Scientist: The target is phosphoribosylformylglycinamidine synthase subunit PurS from Actinomycetota: MRVVVSITRKDGLSDPEGATTAKALRQLGYPVGEVHFGRTITLEVDAADAAAARAAATDMCTRLLANPVIEDFTVFVSEGEAVR

The starting nanobody, numbered sequentially, is: QVQLQESGGGLVQAGGSLRLSCAASGHTFSLKIAGWFRQAPGKEREFVGAILLFDGFTSYADSVKDRFTISRDNAKNTVYLEMNNLKPEDTAVYYCAAVSRYVQSYSEPGAYKYWGQGTQVTVSS

The two are predicted to dock like this:
Amino acid sequence: MRVVVSITRKDGLSDPEGATTAKALRQLGYPVGEVHFGRTITLEVDAADAAAARAAATDMCTRLLANPVIEDFTVFVSEGEAVR
Amino acid sequence: QVQLQESGGGLVQAGGSLRLSCAASGHTFSLKIAGWFRQAPGKEREFVGAILLFDGFTSYADSVKDRFTISRDNAKNTVYLEMNNLKPEDTAVYYCAAVSRYVQSYSEPGAYKYWGQGTQVTVSS
Repeated sequence: MRVVVSITRKDGLSDPEGATTAKALRQLGYPVGEVHFGRTITLEVDAADAAAARAAATDMCTRLLANPVIEDFTVFVSEGEAVR
Repeated sequence: QVQLQESGGGLVQAGGSLRLSCAASGHTFSLKIAGWFRQAPGKEREFVGAILLFDGFTSYADSVKDRFTISRDNAKNTVYLEMNNLKPEDTAVYYCAAVSRYVQSYSEPGAYKYWGQGTQVTVSS
């Protein structure tokens, strides 16, 4: 089953990559404000059904793929699947 | 602030199709997830489906899987719900909702900050 994980920093927390990128863009002359980084992870999960795939991917996020203290994430299971 | 407005509801015969639209205005660039919910008379508001606005990935309730499709047109700040093979049990007020952060609980109404006023869909037998 195809799973999409989307991850970004929680509101109000620092984003060092964003701050560095914004400074570099301004040094190049681009009129940018804040820059915020996130990531999208697409993976195949071998699971019996969508609920099992979601549970596994959620566990992967809390243990490895994300830092739940400083990041928000969501898990979408592509049932691609929406065709029966 | 974000405002959502649904349109496209109406009366349709069983087996028919209908497409709902949800137009967003205001600070729409911060929105991350949009969802569709429905509420039939005397029932709780029920999750229909959701879309990740950035990449277009969708998730659906089992009861509408294979019949309903959510899509988006980011240039128009609009999300669509295409409903096919409609059944009388699909009769409800349909609501569009949105939130500006990634949440795990996107199937729960409480996860969403912005809501439309709803549009009535009636499916006659």

Colleague: Every structure here, and every rise, fall or tie in binding, is computed rather than measured.

Scientist: Does the A50S/Y106F nanobody bind less or more avidly than the starting design?

Colleague: Less avidly, by prediction. In the parent, CDR2's A50 and CDR3's Y106 both rest against target F76, and Y106 hydrogen-bonds to target R54 and the V75 backbone. Phenylalanine lacks the hydroxyl and serine adds polarity beside a ring. Either might hurt, but the candidate has no reliable placement to inspect.

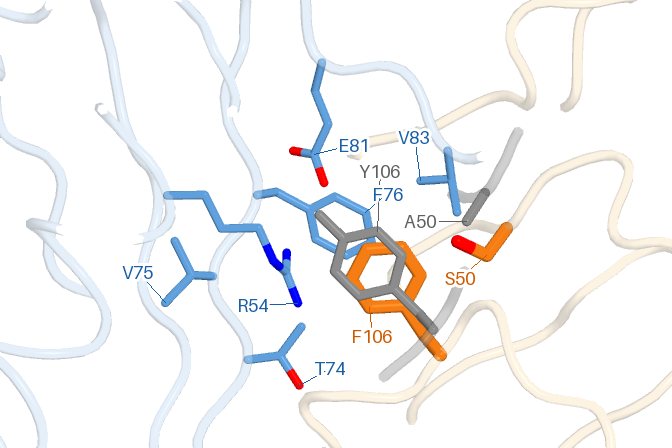
A50S/Y106F near target R54, V75 and F76, with old side chains gray, new ones orange and target residues blue. Throughout, dashed lines are the polar contacts of just the one model drawn; the text follows the consensus of the predictions, so the two can differ.

Scientist: How would you characterise I51R/L52F?

Colleague: Predicted binding is impaired. In CDR2, I51 only grazes target F76, while L52 packs against it. A buried charge or a bulkier ring could disturb that fit, though the candidate's position is too uncertain to tell.

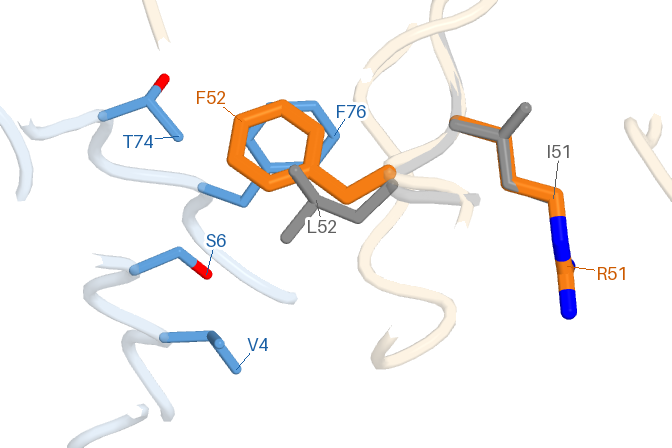
I51R/L52F overlaid on the parent's pose, near target V4, T74 and F76.

Scientist: Is R101Y/Y106L a stronger binder?

Colleague: No, it is predicted to be weaker, with no dependable pose. CDR3's R101 forms a salt bridge with target D72. Tyrosine cannot supply that charge, nor can leucine replace the side-chain hydrogen bonding of Y106.

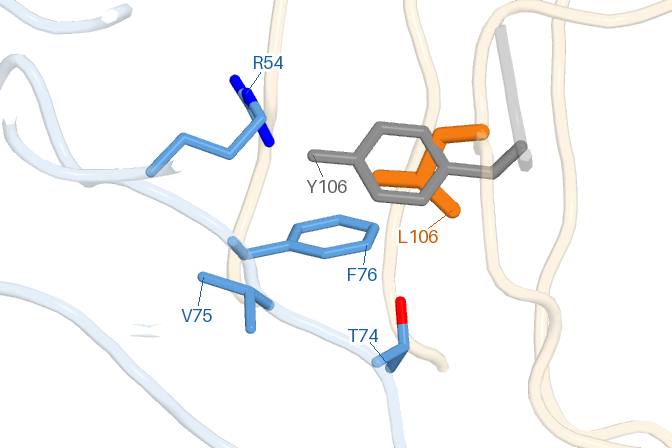
Y106L overlaid on the parent's pose, near target R54, V75 and F76.

Scientist: Quick check on I33K/Y106R: gain, loss or wash?

Colleague: A predicted loss, and the docking is unresolved. CDR1's I33 packs against target T74, where lysine would bring an unpartnered charge. Arginine at 106 would face target R54, so repulsion may contribute.

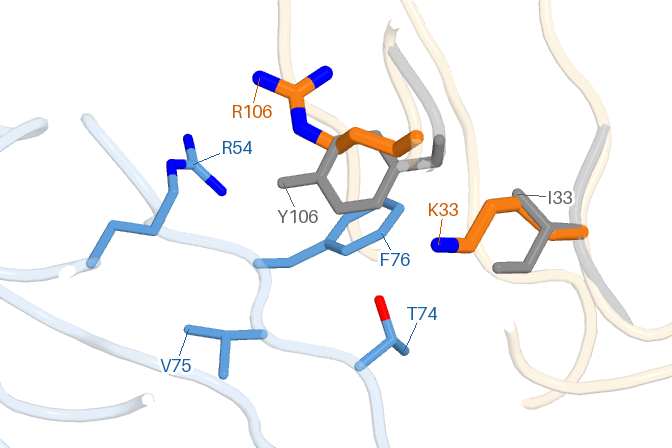
I33K/Y106R overlaid on the parent's pose, near target R54, T74 and F76.

Scientist: Does S100N/S105D bind less or more avidly?

Colleague: More avidly in the prediction, so it becomes the parent. Neither CDR3 serine holds a steady target contact. N100 just brushes target D11, and D105 makes no lasting contact, so the interface offers little explanation.

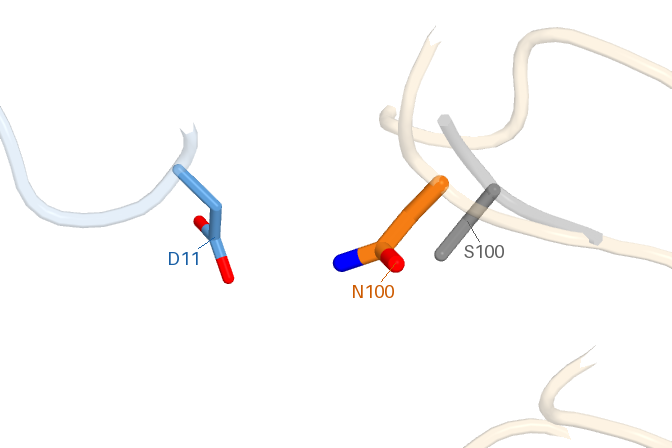
S100N beside target D11.

Scientist: What is the binding outcome of I33S/L52W?

Colleague: Greatly impaired predicted binding, without a trustworthy pose. Serine would shrink the side chain against target T74, while tryptophan might crowd F76. Both rings tried at binder position 52 accompany losses, though each comes with another substitution.

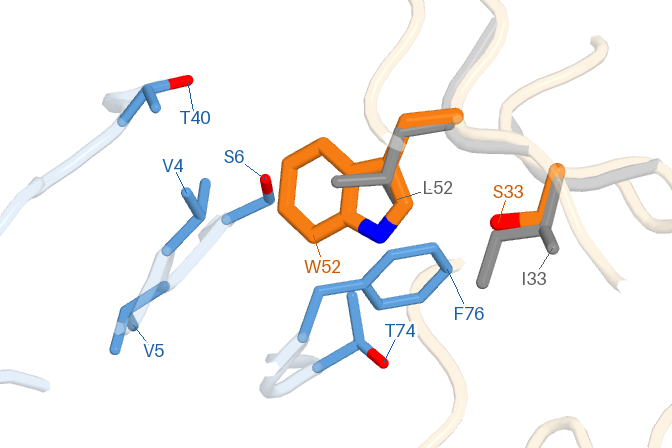
I33S/L52W overlaid on the parent's pose, near target S6, T74 and F76.

Scientist: Is F57V/S107D any stronger?

Colleague: Yes, it is predicted to be much stronger, and both substitutions carry forward. In CDR2, F57 touches target V4, whereas V57 reaches both V4 and F76. In CDR3, the previously unengaged position 107 gains a salt bridge to target R54. Binder I33 and A50 also pick up packing against F76, and Y106 against R54. Charge pairing and a snugger fit could both contribute.

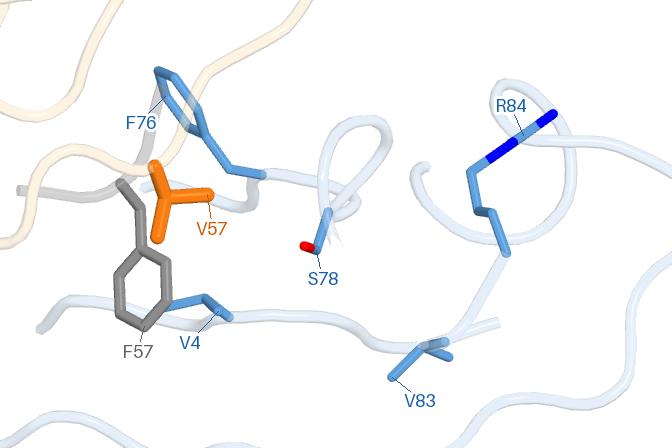
F57V near target V4 and F76.

Scientist: And S59L/Y106D: gain, loss or wash?

Colleague: A large predicted loss, with no credible placement. CDR2's S59 lies against target F76, where leucine may be too big. Aspartate might pair with target R54, but it gives up the ring that packs on R54, V75 and F76. Every replacement of Y106 so far accompanies a loss, suggesting that both ring and hydroxyl matter.

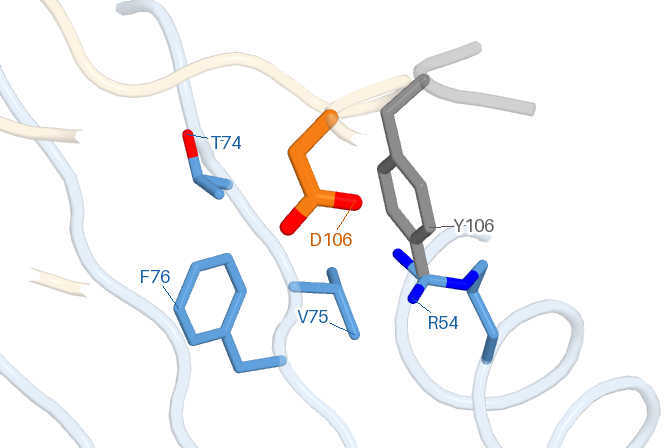
Y106D near target R54, V75 and F76.

Scientist: Does Y102N/Q104P bind less or more avidly than the parent?

Colleague: Far less avidly, as modelled. CDR3's Y102 covers target S6, I7, T8 and D72 through T74. Asparagine adds hydrogen bonds to S6, T8 and T74 but loses packing on I7 and T8, and binder I33 leaves F76. P104 keeps glutamine's backbone hydrogen bond to target R54 and its packing on F73. I infer that this patch prefers nonpolar coverage to extra hydrogen bonds.

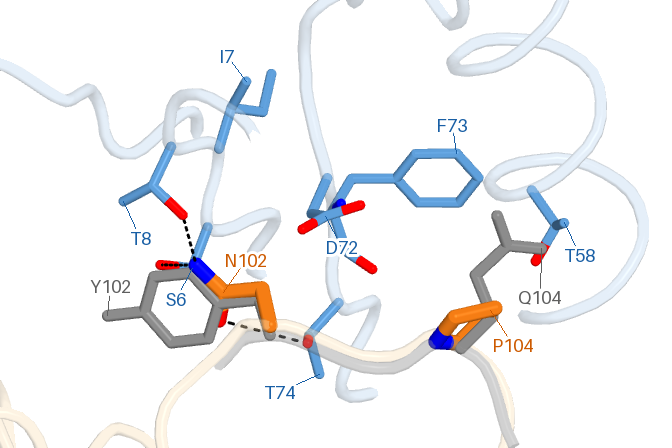
Y102N/Q104P near target S6, T8, F73 and T74.

Scientist: How do you characterise Y102L/V103I?

Colleague: Impaired binding is predicted. L102 covers the same target residues as tyrosine, and I103 retains valine's backbone hydrogen bond to target T74. Binder I33 loses its contact with F76, but the contacts give no clear cause.

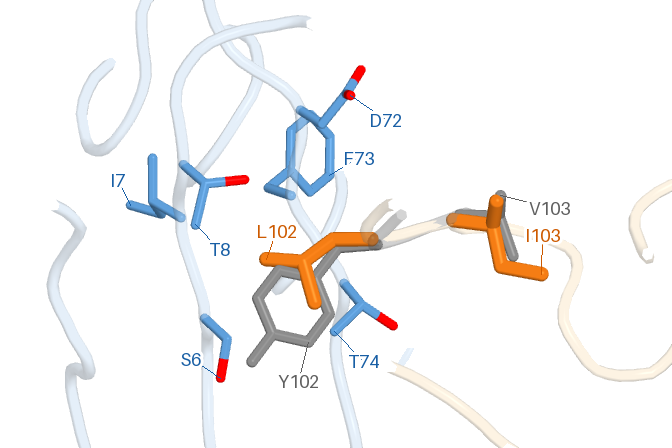
Y102L/V103I near target S6 through T8 and D72 through T74.

Scientist: Is D55L/Y102L a stronger binder?

Colleague: Yes, it is predicted to be stronger and becomes the parent. CDR2's D55 only skims target V4 and T40, whereas leucine packs against T40, plausibly using threonine's methyl group. L102 keeps its patch, binder L52 gains target T74, and I33 again loses F76. The previous candidate shares Y102L, so the difference lies in adding D55L, keeping V103, or both.

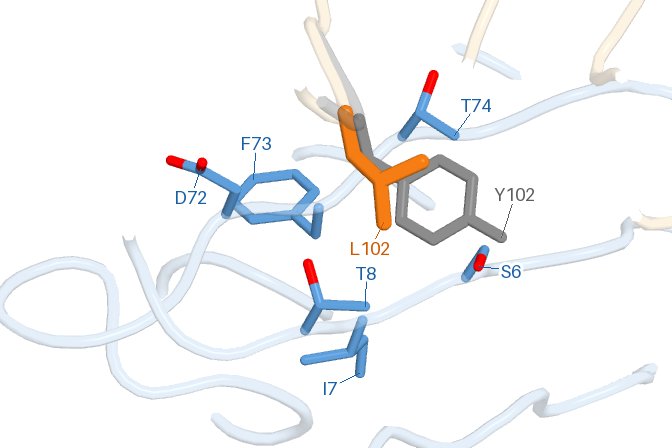
Y102L near target S6 through T8 and D72 through T74.

Scientist: Gain, loss or wash for S59Y/V103I?

Colleague: A computed loss. Y59 packs on target F76 as serine does, and I103 keeps the backbone bond to T74. The larger side chains gain no new partners, and the contacts leave the decline unexplained.

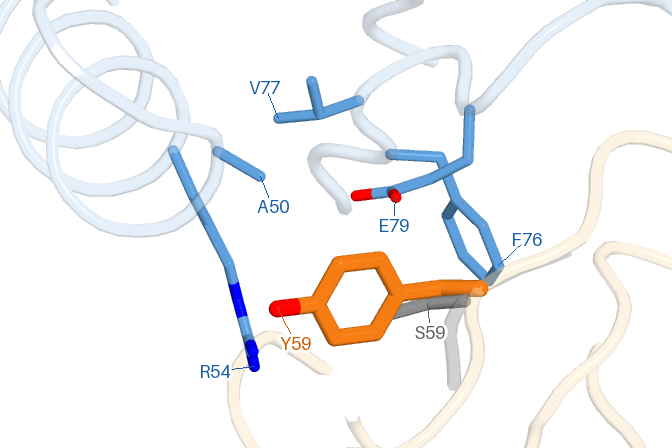
S59Y near target R54, F76 and E79.

Scientist: Does R101L/V103I bind less or more avidly?

Colleague: Less avidly, the prediction says. Leucine removes R101's unfavorable closeness to target K10, but also its salt bridge with D72, and only grazes D11 and D72. I103 still bonds to target T74. The bridge may outweigh the repulsion, although isoleucine could share responsibility.

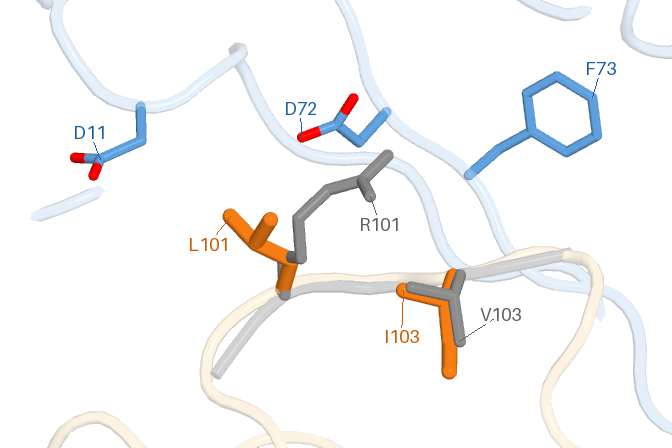
R101L/V103I near target D11, D72 and F73.

Scientist: How does S59Y/Q104P come out?

Colleague: Predicted binding is essentially unchanged, so the parent stays. Y59 now reaches target R54 as well as F76, binder Y106 gains packing on V75, and P104 preserves glutamine's contacts. Proline still has a backbone carbonyl to accept a hydrogen bond, which may explain why it is tolerated.

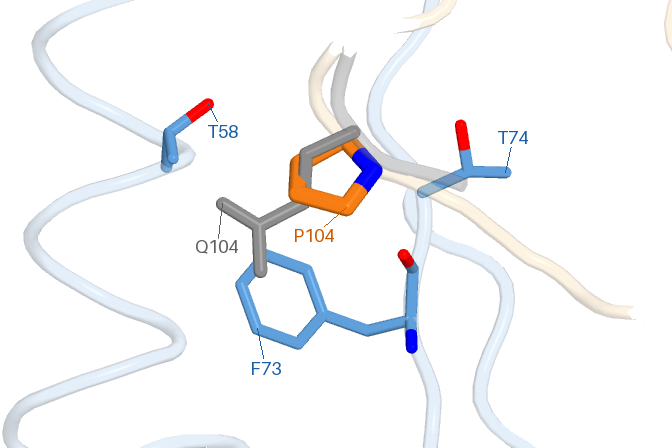
Q104P near target T58, F73 and T74.

Scientist: Is L102Y/V103L stronger?

Colleague: No, it is predicted to be much weaker. Y102 covers the same patch as leucine, and L103 keeps the bond to target T74 while adding a backbone-to-backbone one with F73. Binder L52 loses T74, however. Tyrosine serves in earlier parents, so I suspect L103, perhaps because losing valine's beta branching alters the loop.

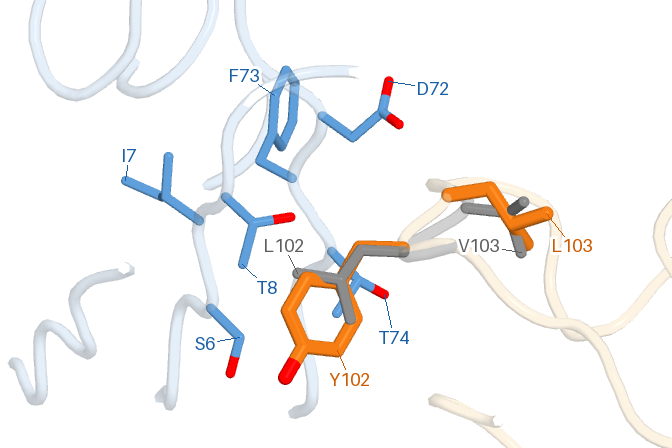
L102Y/V103L near target S6 through T8 and D72 through T74.

Scientist: Quick check on V103I/Q104P: gain, loss or wash?

Colleague: A predicted wash, leaving the parent in place. The backbone bonds to target T74 and R54 persist, as does the packing on F73. Isoleucine at 103 is therefore not always accompanied by a loss, though the contacts do not show why this pairing differs.

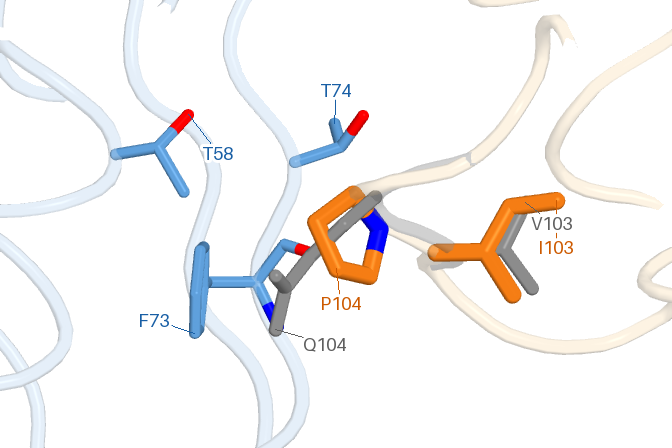
V103I/Q104P near target T58, F73 and T74.

Scientist: Which design is best overall?

Colleague: The one carrying D55L/F57V/S100N/Y102L/S105D/S107D. It is predicted to bind far better than the start, with moderate confidence in its interface: QVQLQESGGGLVQAGGSLRLSCAASGHTFSLKIAGWFRQAPGKEREFVGAILLFLGVTSYADSVKDRFTISRDNAKNTVYLEMNNLKPEDTAVYYCAAVNRLVQDYDEPGAYKYWGQGTQVTVSS

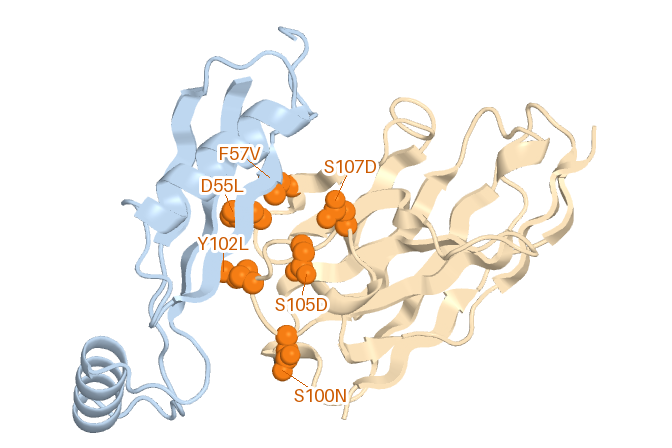
The final complex, with the target pale blue, the binder pale orange and side chains that differ from the start as orange spheres.

Scientist: What does this target want from a binder?

Colleague: The predictions favor compact, mostly nonpolar side chains around target T74 and F76, supplied by binder I33, A50, L52, V57 and S59, with L55 against target T40. At binder position 102, they favor leucine or tyrosine across target S6 through T8 and D72 through T74. Positions 103 and 104 supply backbone hydrogen bonds, with valine the safest choice at 103 and glutamine or proline at 104. Y106 combines ring packing with hydrogen bonds to target R54 and V75. Binder R101 and D107 pair with target D72 and R54, and framework K65, never varied, pairs with E79.

They disfavor replacing Y106 or R101, rings at 52, polar residues at 33, asparagine at 102 and leucine at 103. Since all substitutions come in pairs, these individual preferences remain inferences.